# Fitting a minibinder to the sheet of ribosomal protein uS9

The surface this binder covered was mostly a β-sheet face of small ribosomal subunit protein uS9, where hydrophobic side chains lie among arginines and lysines. The 94-residue minibinder lay across it mainly with helices 1 and 4. All structures and binding effects here were computed, not measured.

Target sequence: MPSKGPLQSVQVFGRKKTATAVAHCKRGNGLIKVNGRPLEMIEPRTLQYKLLEPVLLLGKERFAGVDIRVRVKGGGHVAQIYAIRQSISKALVAYYQKYVDEASKKEIKDILIQYDRTLLVADPRRCESKKFGGPGARARYQKSYR

Starting binder: PHFSPETKNLFELVWENVLMVVAENQSDDGDEEFEKLKKNSPELKRELMKFLRKKAASMSVDEFEAFAIGVGTRANEAADKGMSLEEVIKLLVQ

Co-folded model of the target and the binder:
Amino acid sequence: MPSKGPLQSVQVFGRKKTATAVAHCKRGNGLIKVNGRPLEMIEPRTLQYKLLEPVLLLGKERFAGVDIRVRVKGGGHVAQIYAIRQSISKALVAYYQKYVDEASKKEIKDILIQYDRTLLVADPRRCESKKFGGPGARARYQKSYR
Amino acid sequence: PHFSPETKNLFELVWENVLMVVAENQSDDGDEEFEKLKKNSPELKRELMKFLRKKAASMSVDEFEAFAIGVGTRANEAADKGMSLEEVIKLLVQ
């Protein structure tokens, strides 16, 4: 029997347009990787700050006890960056809710939402169903606004 | 059934998530083991995909995403018990 007991983990998804990411967050030592590469190596580098936002906002201390591994597919480079950042944010919130406590989870969630709601909540302008099944691209905005 | 590109991406991500949790459990170098399992397990991938397509046929993308989280949780629990990839996949598709 492992001396550490059962491994604490959660899995969540992040999405932006047609880009989707899965994040597996488990108890660990502060590792964050995307598609097998360190977070700092993800392109385009002009959007690297967007990827780092959850870590910069919450501080390294809140990530120090977890390892987060992300796989991302679909969409373009920009959409993938947003999907990845959402998956990391959701993963930490879910991990704290399940294995730490509700007060800490709420603090983290409030910090993230106050800065940028799309870190945790799907963009209302996410991929429309008409992009994949509907005729008439001009009618695709059944949801009003931009 | 005809699945959206978004749903097809979710199928692949469920597979890769299962690979990640098994590979991490089996090796200190989880990235190397991930690639080895991915290359060497096309039959297991086909089994999982058949299962996922069957489940997704009656679900919205959001419903399938919630289901996929459950698949990942079960895979992680099985991998924590030391199950091989084959054992994990057989458990998942029951």

Each step was built on and compared with the reference, meaning the best design up to that point, initially the starting binder.

## Helices 1 and 4 across the sheet

Step 1 changed methionine 20 to tyrosine in helix 1 and glutamate 65 to glutamine in helix 4. Met20 had rested against target Arg69 and Arg71, while Glu65 touched target Phe13 and formed a salt bridge with Arg15. With these changes, predicted binding came out far weaker than for the reference. No reliable pose emerged. A rigid ring or the missing charge could have been responsible.

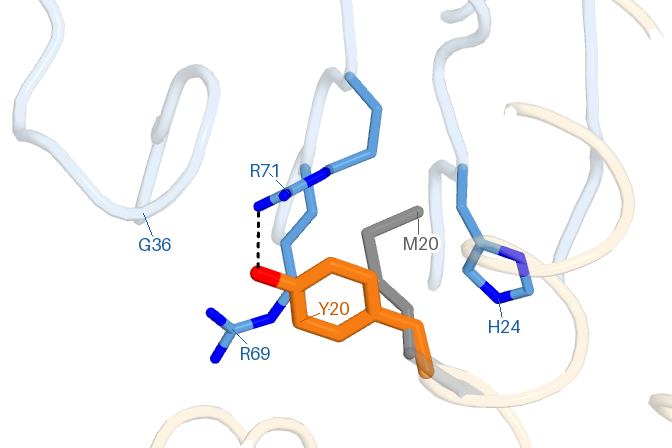
Methionine 20 to tyrosine, with the old side chain gray, the new one orange, and target His24, Gly36, Arg69 and Arg71 blue. Throughout, dashed lines are the polar contacts of just the one model drawn; the discussion ignores those that don't recur across predictions.

Step 2 changed leucine 13 to phenylalanine and glutamate 24 to isoleucine, both in helix 1. Leu13 had nestled among target Thr20, Ala21, Val22, Arg71, Val72 and Lys73, and Glu24 paired with target Lys26 and Arg69. Modelled binding deteriorated sharply versus the reference. The binder could not be placed with confidence, perhaps because of crowding, lost salt bridges or both.

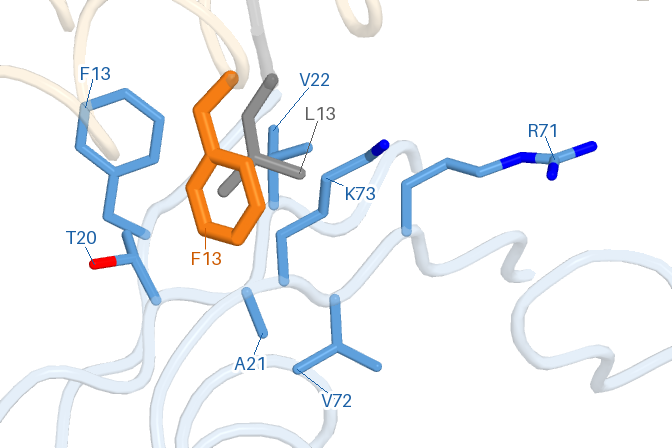
Leucine 13 to phenylalanine among target Thr20, Val22, Arg71 and Lys73.

Step 3 changed isoleucine 69 to valine and glycine 72 to leucine in helix 4. Ile69 had leaned on target Phe13, and Gly72 just grazed target Gln11. The variant was predicted to perform on par with the reference and was not kept. Val69 still met target Phe13 and Leu72 lay against target Gln11, but the added packing brought no net gain.

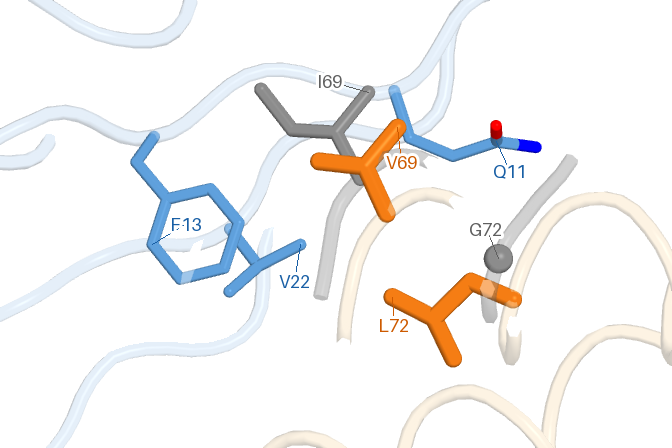
Isoleucine 69 to valine and glycine 72 to leucine beside target Gln11, Phe13 and Val22.

Step 4 changed glutamate 16 to serine and glutamate 24 to leucine. These helix 1 acids had bridged to target Arg71 and Lys73, and to target Lys26 and Arg69, respectively. For computed binding, the pair was harmful. Ser16 still touched target Arg71, and Leu24 met target His24 and Arg69. Neither can pair charges, and new salt bridges from binder Asp29 and Asp31 apparently did not compensate.

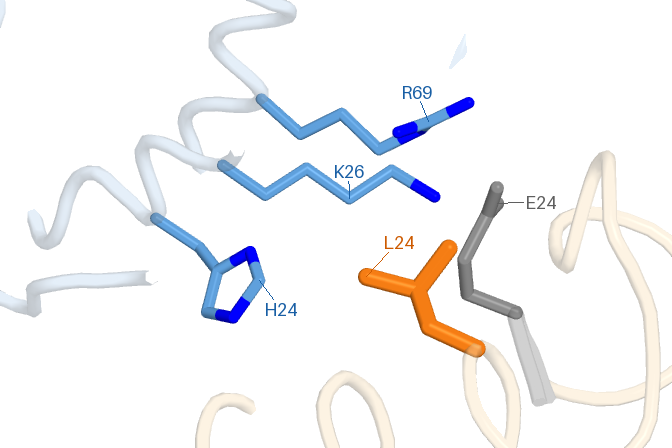
Glutamate 24 to leucine beside target His24, Lys26 and Arg69.

Step 5 changed isoleucine 69, the neighbour of target Phe13, to leucine. With this applied, predicted binding was maintained, and the reference stayed. Leu69 reached target Gln11 and Val12 as well as Phe13. Taken with step 3, this suggested that several aliphatic shapes could cover the ring about equally well.

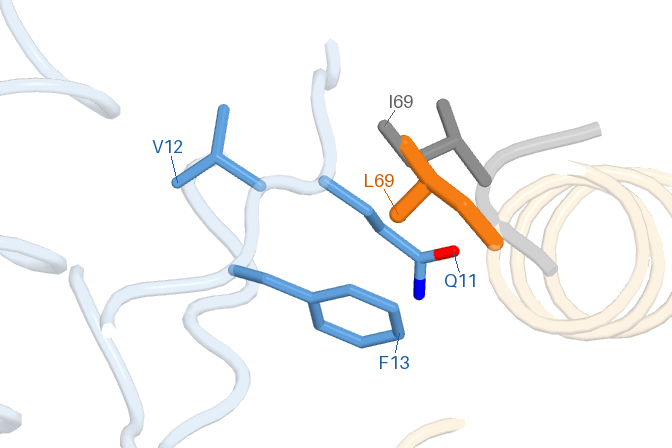
Isoleucine 69 to leucine against target Gln11, Val12 and Phe13.

## Around target Phe13, Arg15 and Lys73

Step 6 changed glutamate 65 to arginine and threonine 73 to valine in helix 4. Glu65 had paired with target Arg15, and Thr73 hydrogen-bonded to target Gln11. The changes greatly weakened predicted binding, leaving no trustworthy pose. Arginine plausibly repelled target Arg15, and valine lacks threonine's hydroxyl, but the effects were not separated.

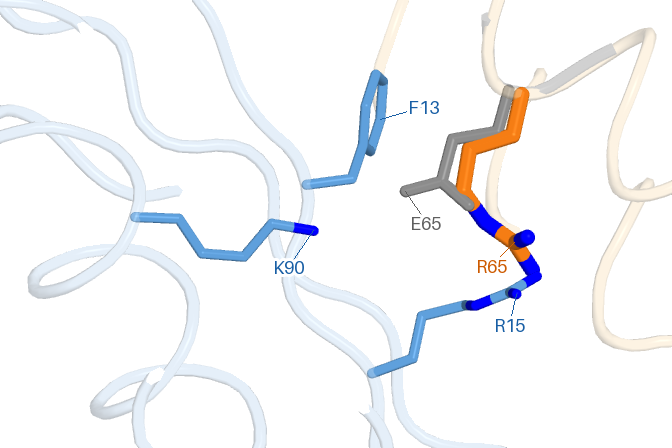
Glutamate 65 to arginine, overlaid on the reference pose, near target Phe13, Arg15 and Lys90.

Step 7 combined asparagine 9 to glutamate with glutamate 65 to arginine. Asn9, in helix 1, had hydrogen-bonded to the backbone of target Thr18 and touched Lys73. Computed binding came out weaker than for the reference, and the pose was uncertain. Charge reversal was again a suspect, though glutamate also lacks asparagine's hydrogen-bond donor.

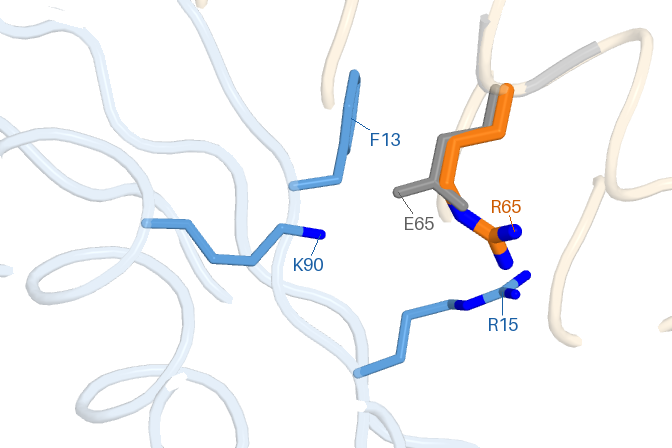
Glutamate 65 to arginine in this variant, superimposed on the reference pose beside target Phe13, Arg15 and Lys90.

Step 8 changed only glutamate 65, the partner of target Phe13 and Arg15, to valine. Predicted binding deteriorated versus the reference. Val65 kept the ring contact but lost the salt bridge, suggesting that packing alone was not enough here.

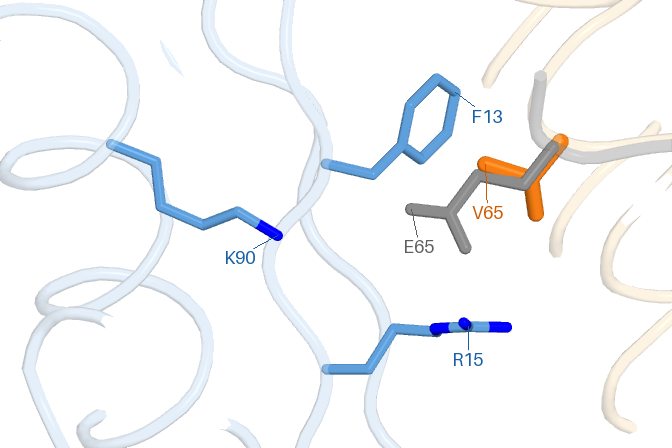
Glutamate 65 to valine near target Phe13, Arg15 and Lys90.

Step 9 changed leucine 13 to tyrosine, where the leucine had sat between the target strands carrying Val22 and Val72. The variant was predicted to perform far worse than the reference. It had no dependable pose. As with phenylalanine in step 2, the site was probably too snug for an aromatic ring, and this time no second change clouded the reading.

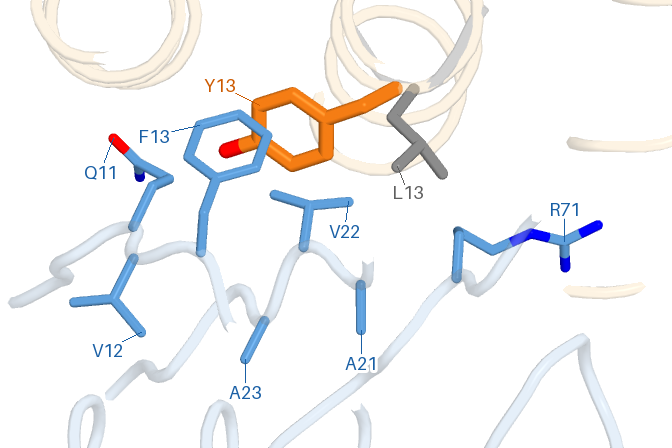
Leucine 13 to tyrosine, overlaid on the reference pose, near target Phe13, Ala21, Val22 and Arg71.

Step 10 changed glutamate 16, which had bridged to target Arg71 and Lys73, to isoleucine. This was harmful to modelled binding. The new contacts could not be read reliably, but isoleucine, like serine before it, presumably left those positive charges without a good partner.

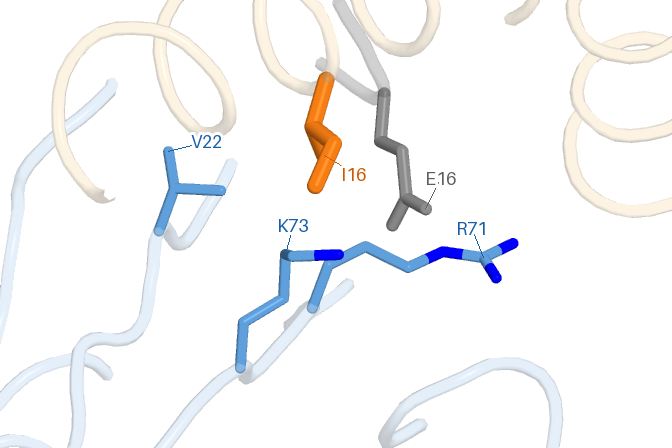
Glutamate 16 to isoleucine beside target Val22, Arg71 and Lys73.

Step 11 changed glutamate 65, next to target Phe13 and Arg15, to tyrosine. With this applied, expected binding was reduced. Tyr65 spread over target Phe13, Arg15 and Thr20, yet broader packing apparently could not replace the charge pair.

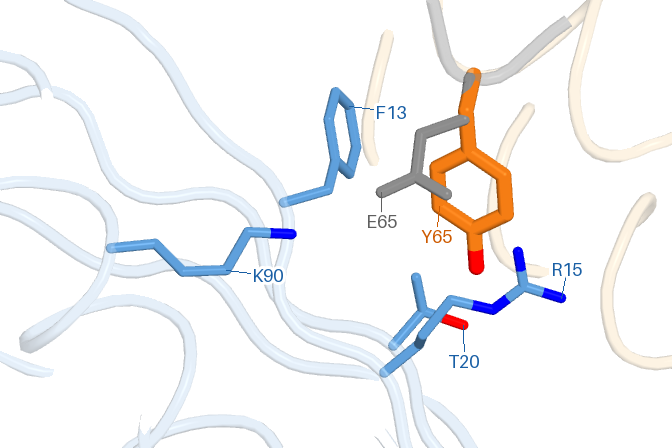
Glutamate 65 to tyrosine among target Phe13, Arg15, Thr20 and Lys90.

## Near target His24 and Arg69

Step 12 changed proline 5 to tyrosine and methionine 20 to tyrosine. Pro5, early in helix 1, had no persistent target contact, while Met20 lay along target Arg69 and Arg71. The pair weakened predicted binding and gave no clear pose. Both variants carrying Tyr20 had now lost ground, hinting that flexible methionine fitted better, although that change was never tested alone.

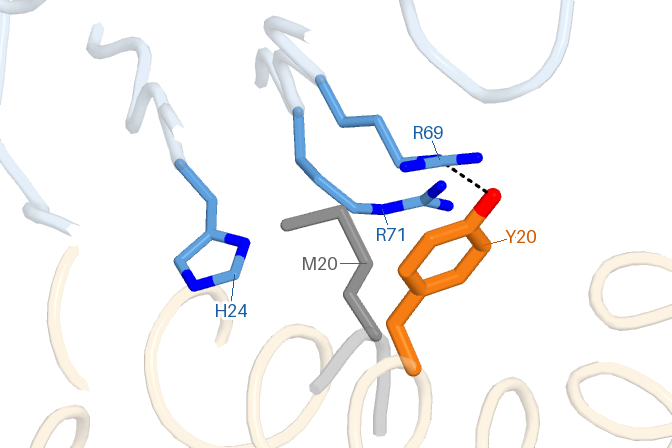
Methionine 20 to tyrosine beside target His24, Arg69 and Arg71.

Step 13 changed valine 21, which had met target His24 from helix 1, to serine. Modelled binding came out weaker than for the reference. Ser21 hardly reached the histidine. Lost packing was a likely cause, as serine is smaller and polar.

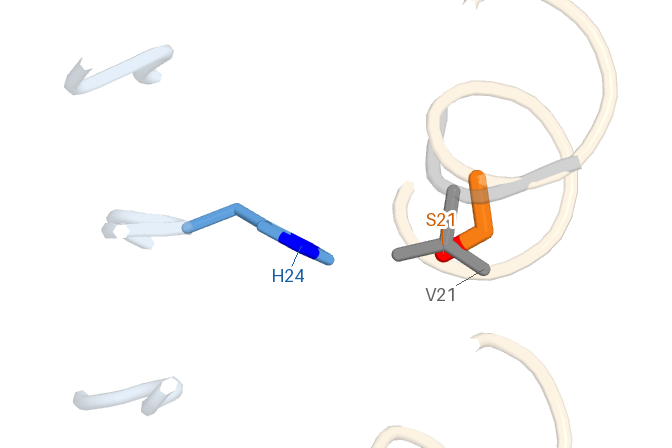
Valine 21 to serine next to target His24.

Step 14 changed glycine 30 to proline in helix 2, where the glycine had made no lasting target contact. Predicted binding improved greatly, and this variant became the reference. Pro30 rested against target Arg69. That contact, or a stiffer backbone early in the helix, might have helped.

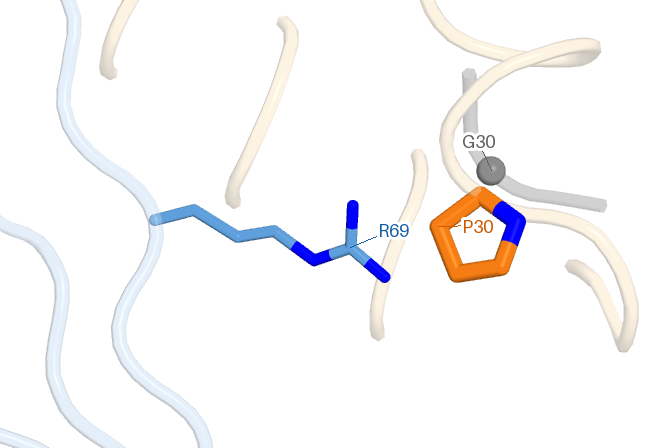
Glycine 30 to proline next to target Arg69.

## From the middle of the sheet to its rim

Step 15 changed leucine 10 to methionine in helix 1, where the leucine had touched target Phe13 and Thr20. The variant was predicted to perform better than the reference and replaced it. Met10 kept target Phe13 but not Thr20 in this model, so the contacts did not explain the gain.

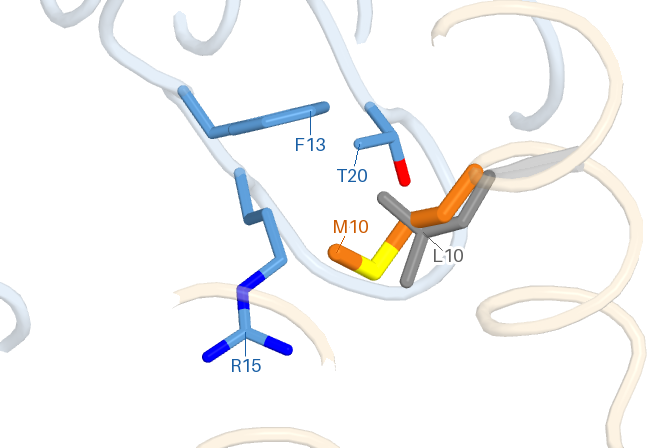
Leucine 10 to methionine near target Phe13, Arg15 and Thr20.

Step 16 changed asparagine 17 to methionine in helix 1 and asparagine 76 to glutamine in helix 4. Asn17 had touched target Val22, and Asn76 hydrogen-bonded to target Ser9 and His24. With both applied, computed binding was enhanced, and both were carried forward. Met17 covered target Gln11 and Val22, while Gln76 bonded to target Ser9 and Gln11. Binder Thr73 lost its bonds to that glutamine, and binder Glu24 gained a hydrogen bond with target Lys4. Longer reach may have helped at either position.

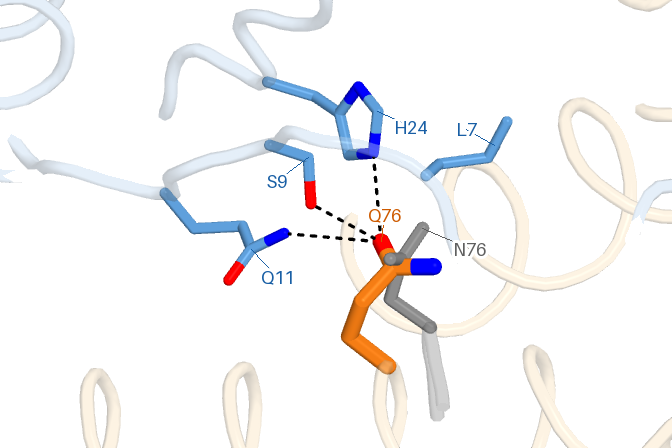
Asparagine 76 to glutamine among target Leu7, Ser9, Gln11 and His24.

Step 17 changed proline 30, which lay against target Arg69, back to glycine. This had no appreciable effect on predicted binding, so the proline stayed. Its contact vanished, while binder Gln76 gained hydrogen bonds to the backbone of target Leu7 and Ser9. These may have compensated, and proline's earlier advantage seemed to depend on the surrounding sequence.

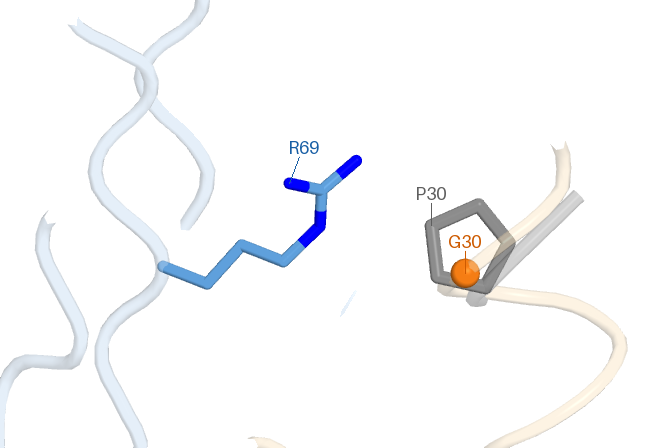
Proline 30 to glycine next to target Arg69.

## The interface as a whole

The best design came from step 16 and was predicted to bind far better than the start. It carried leucine 10 to methionine, asparagine 17 to methionine, glycine 30 to proline and asparagine 76 to glutamine.

Final binder: PHFSPETKNMFELVWEMVLMVVAENQSDDPDEEFEKLKKNSPELKRELMKFLRKKAASMSVDEFEAFAIGVGTRAQEAADKGMSLEEVIKLLVQ

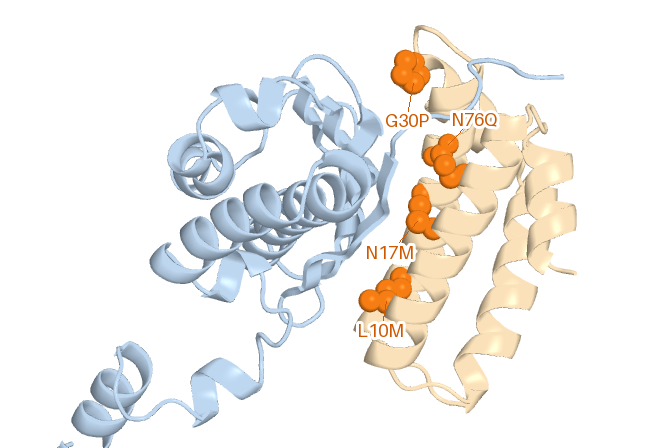
The final complex, with the target pale blue, the binder pale orange and side chains differing from the start as orange spheres.

The predictions favored an aliphatic centre flanked by acids. On the binder, that meant leucine at 13, methionine at 10 against target Phe13, and valine over serine at 21. Glutamate was preferred at 16, facing target Arg71 and Lys73, and at 65, facing target Arg15. Binder Met20, Glu24, Met17 and Gln76 were supported only by paired changes. Binder position 69 tolerated similar aliphatic residues, and proline at 30 helped in one background but was dispensable in another.

The changes to avoid, on these predictions, were aromatic rings at binder position 13 and probably 20, and neutral or positive replacements for the glutamates at the interface, even when they offered more packing.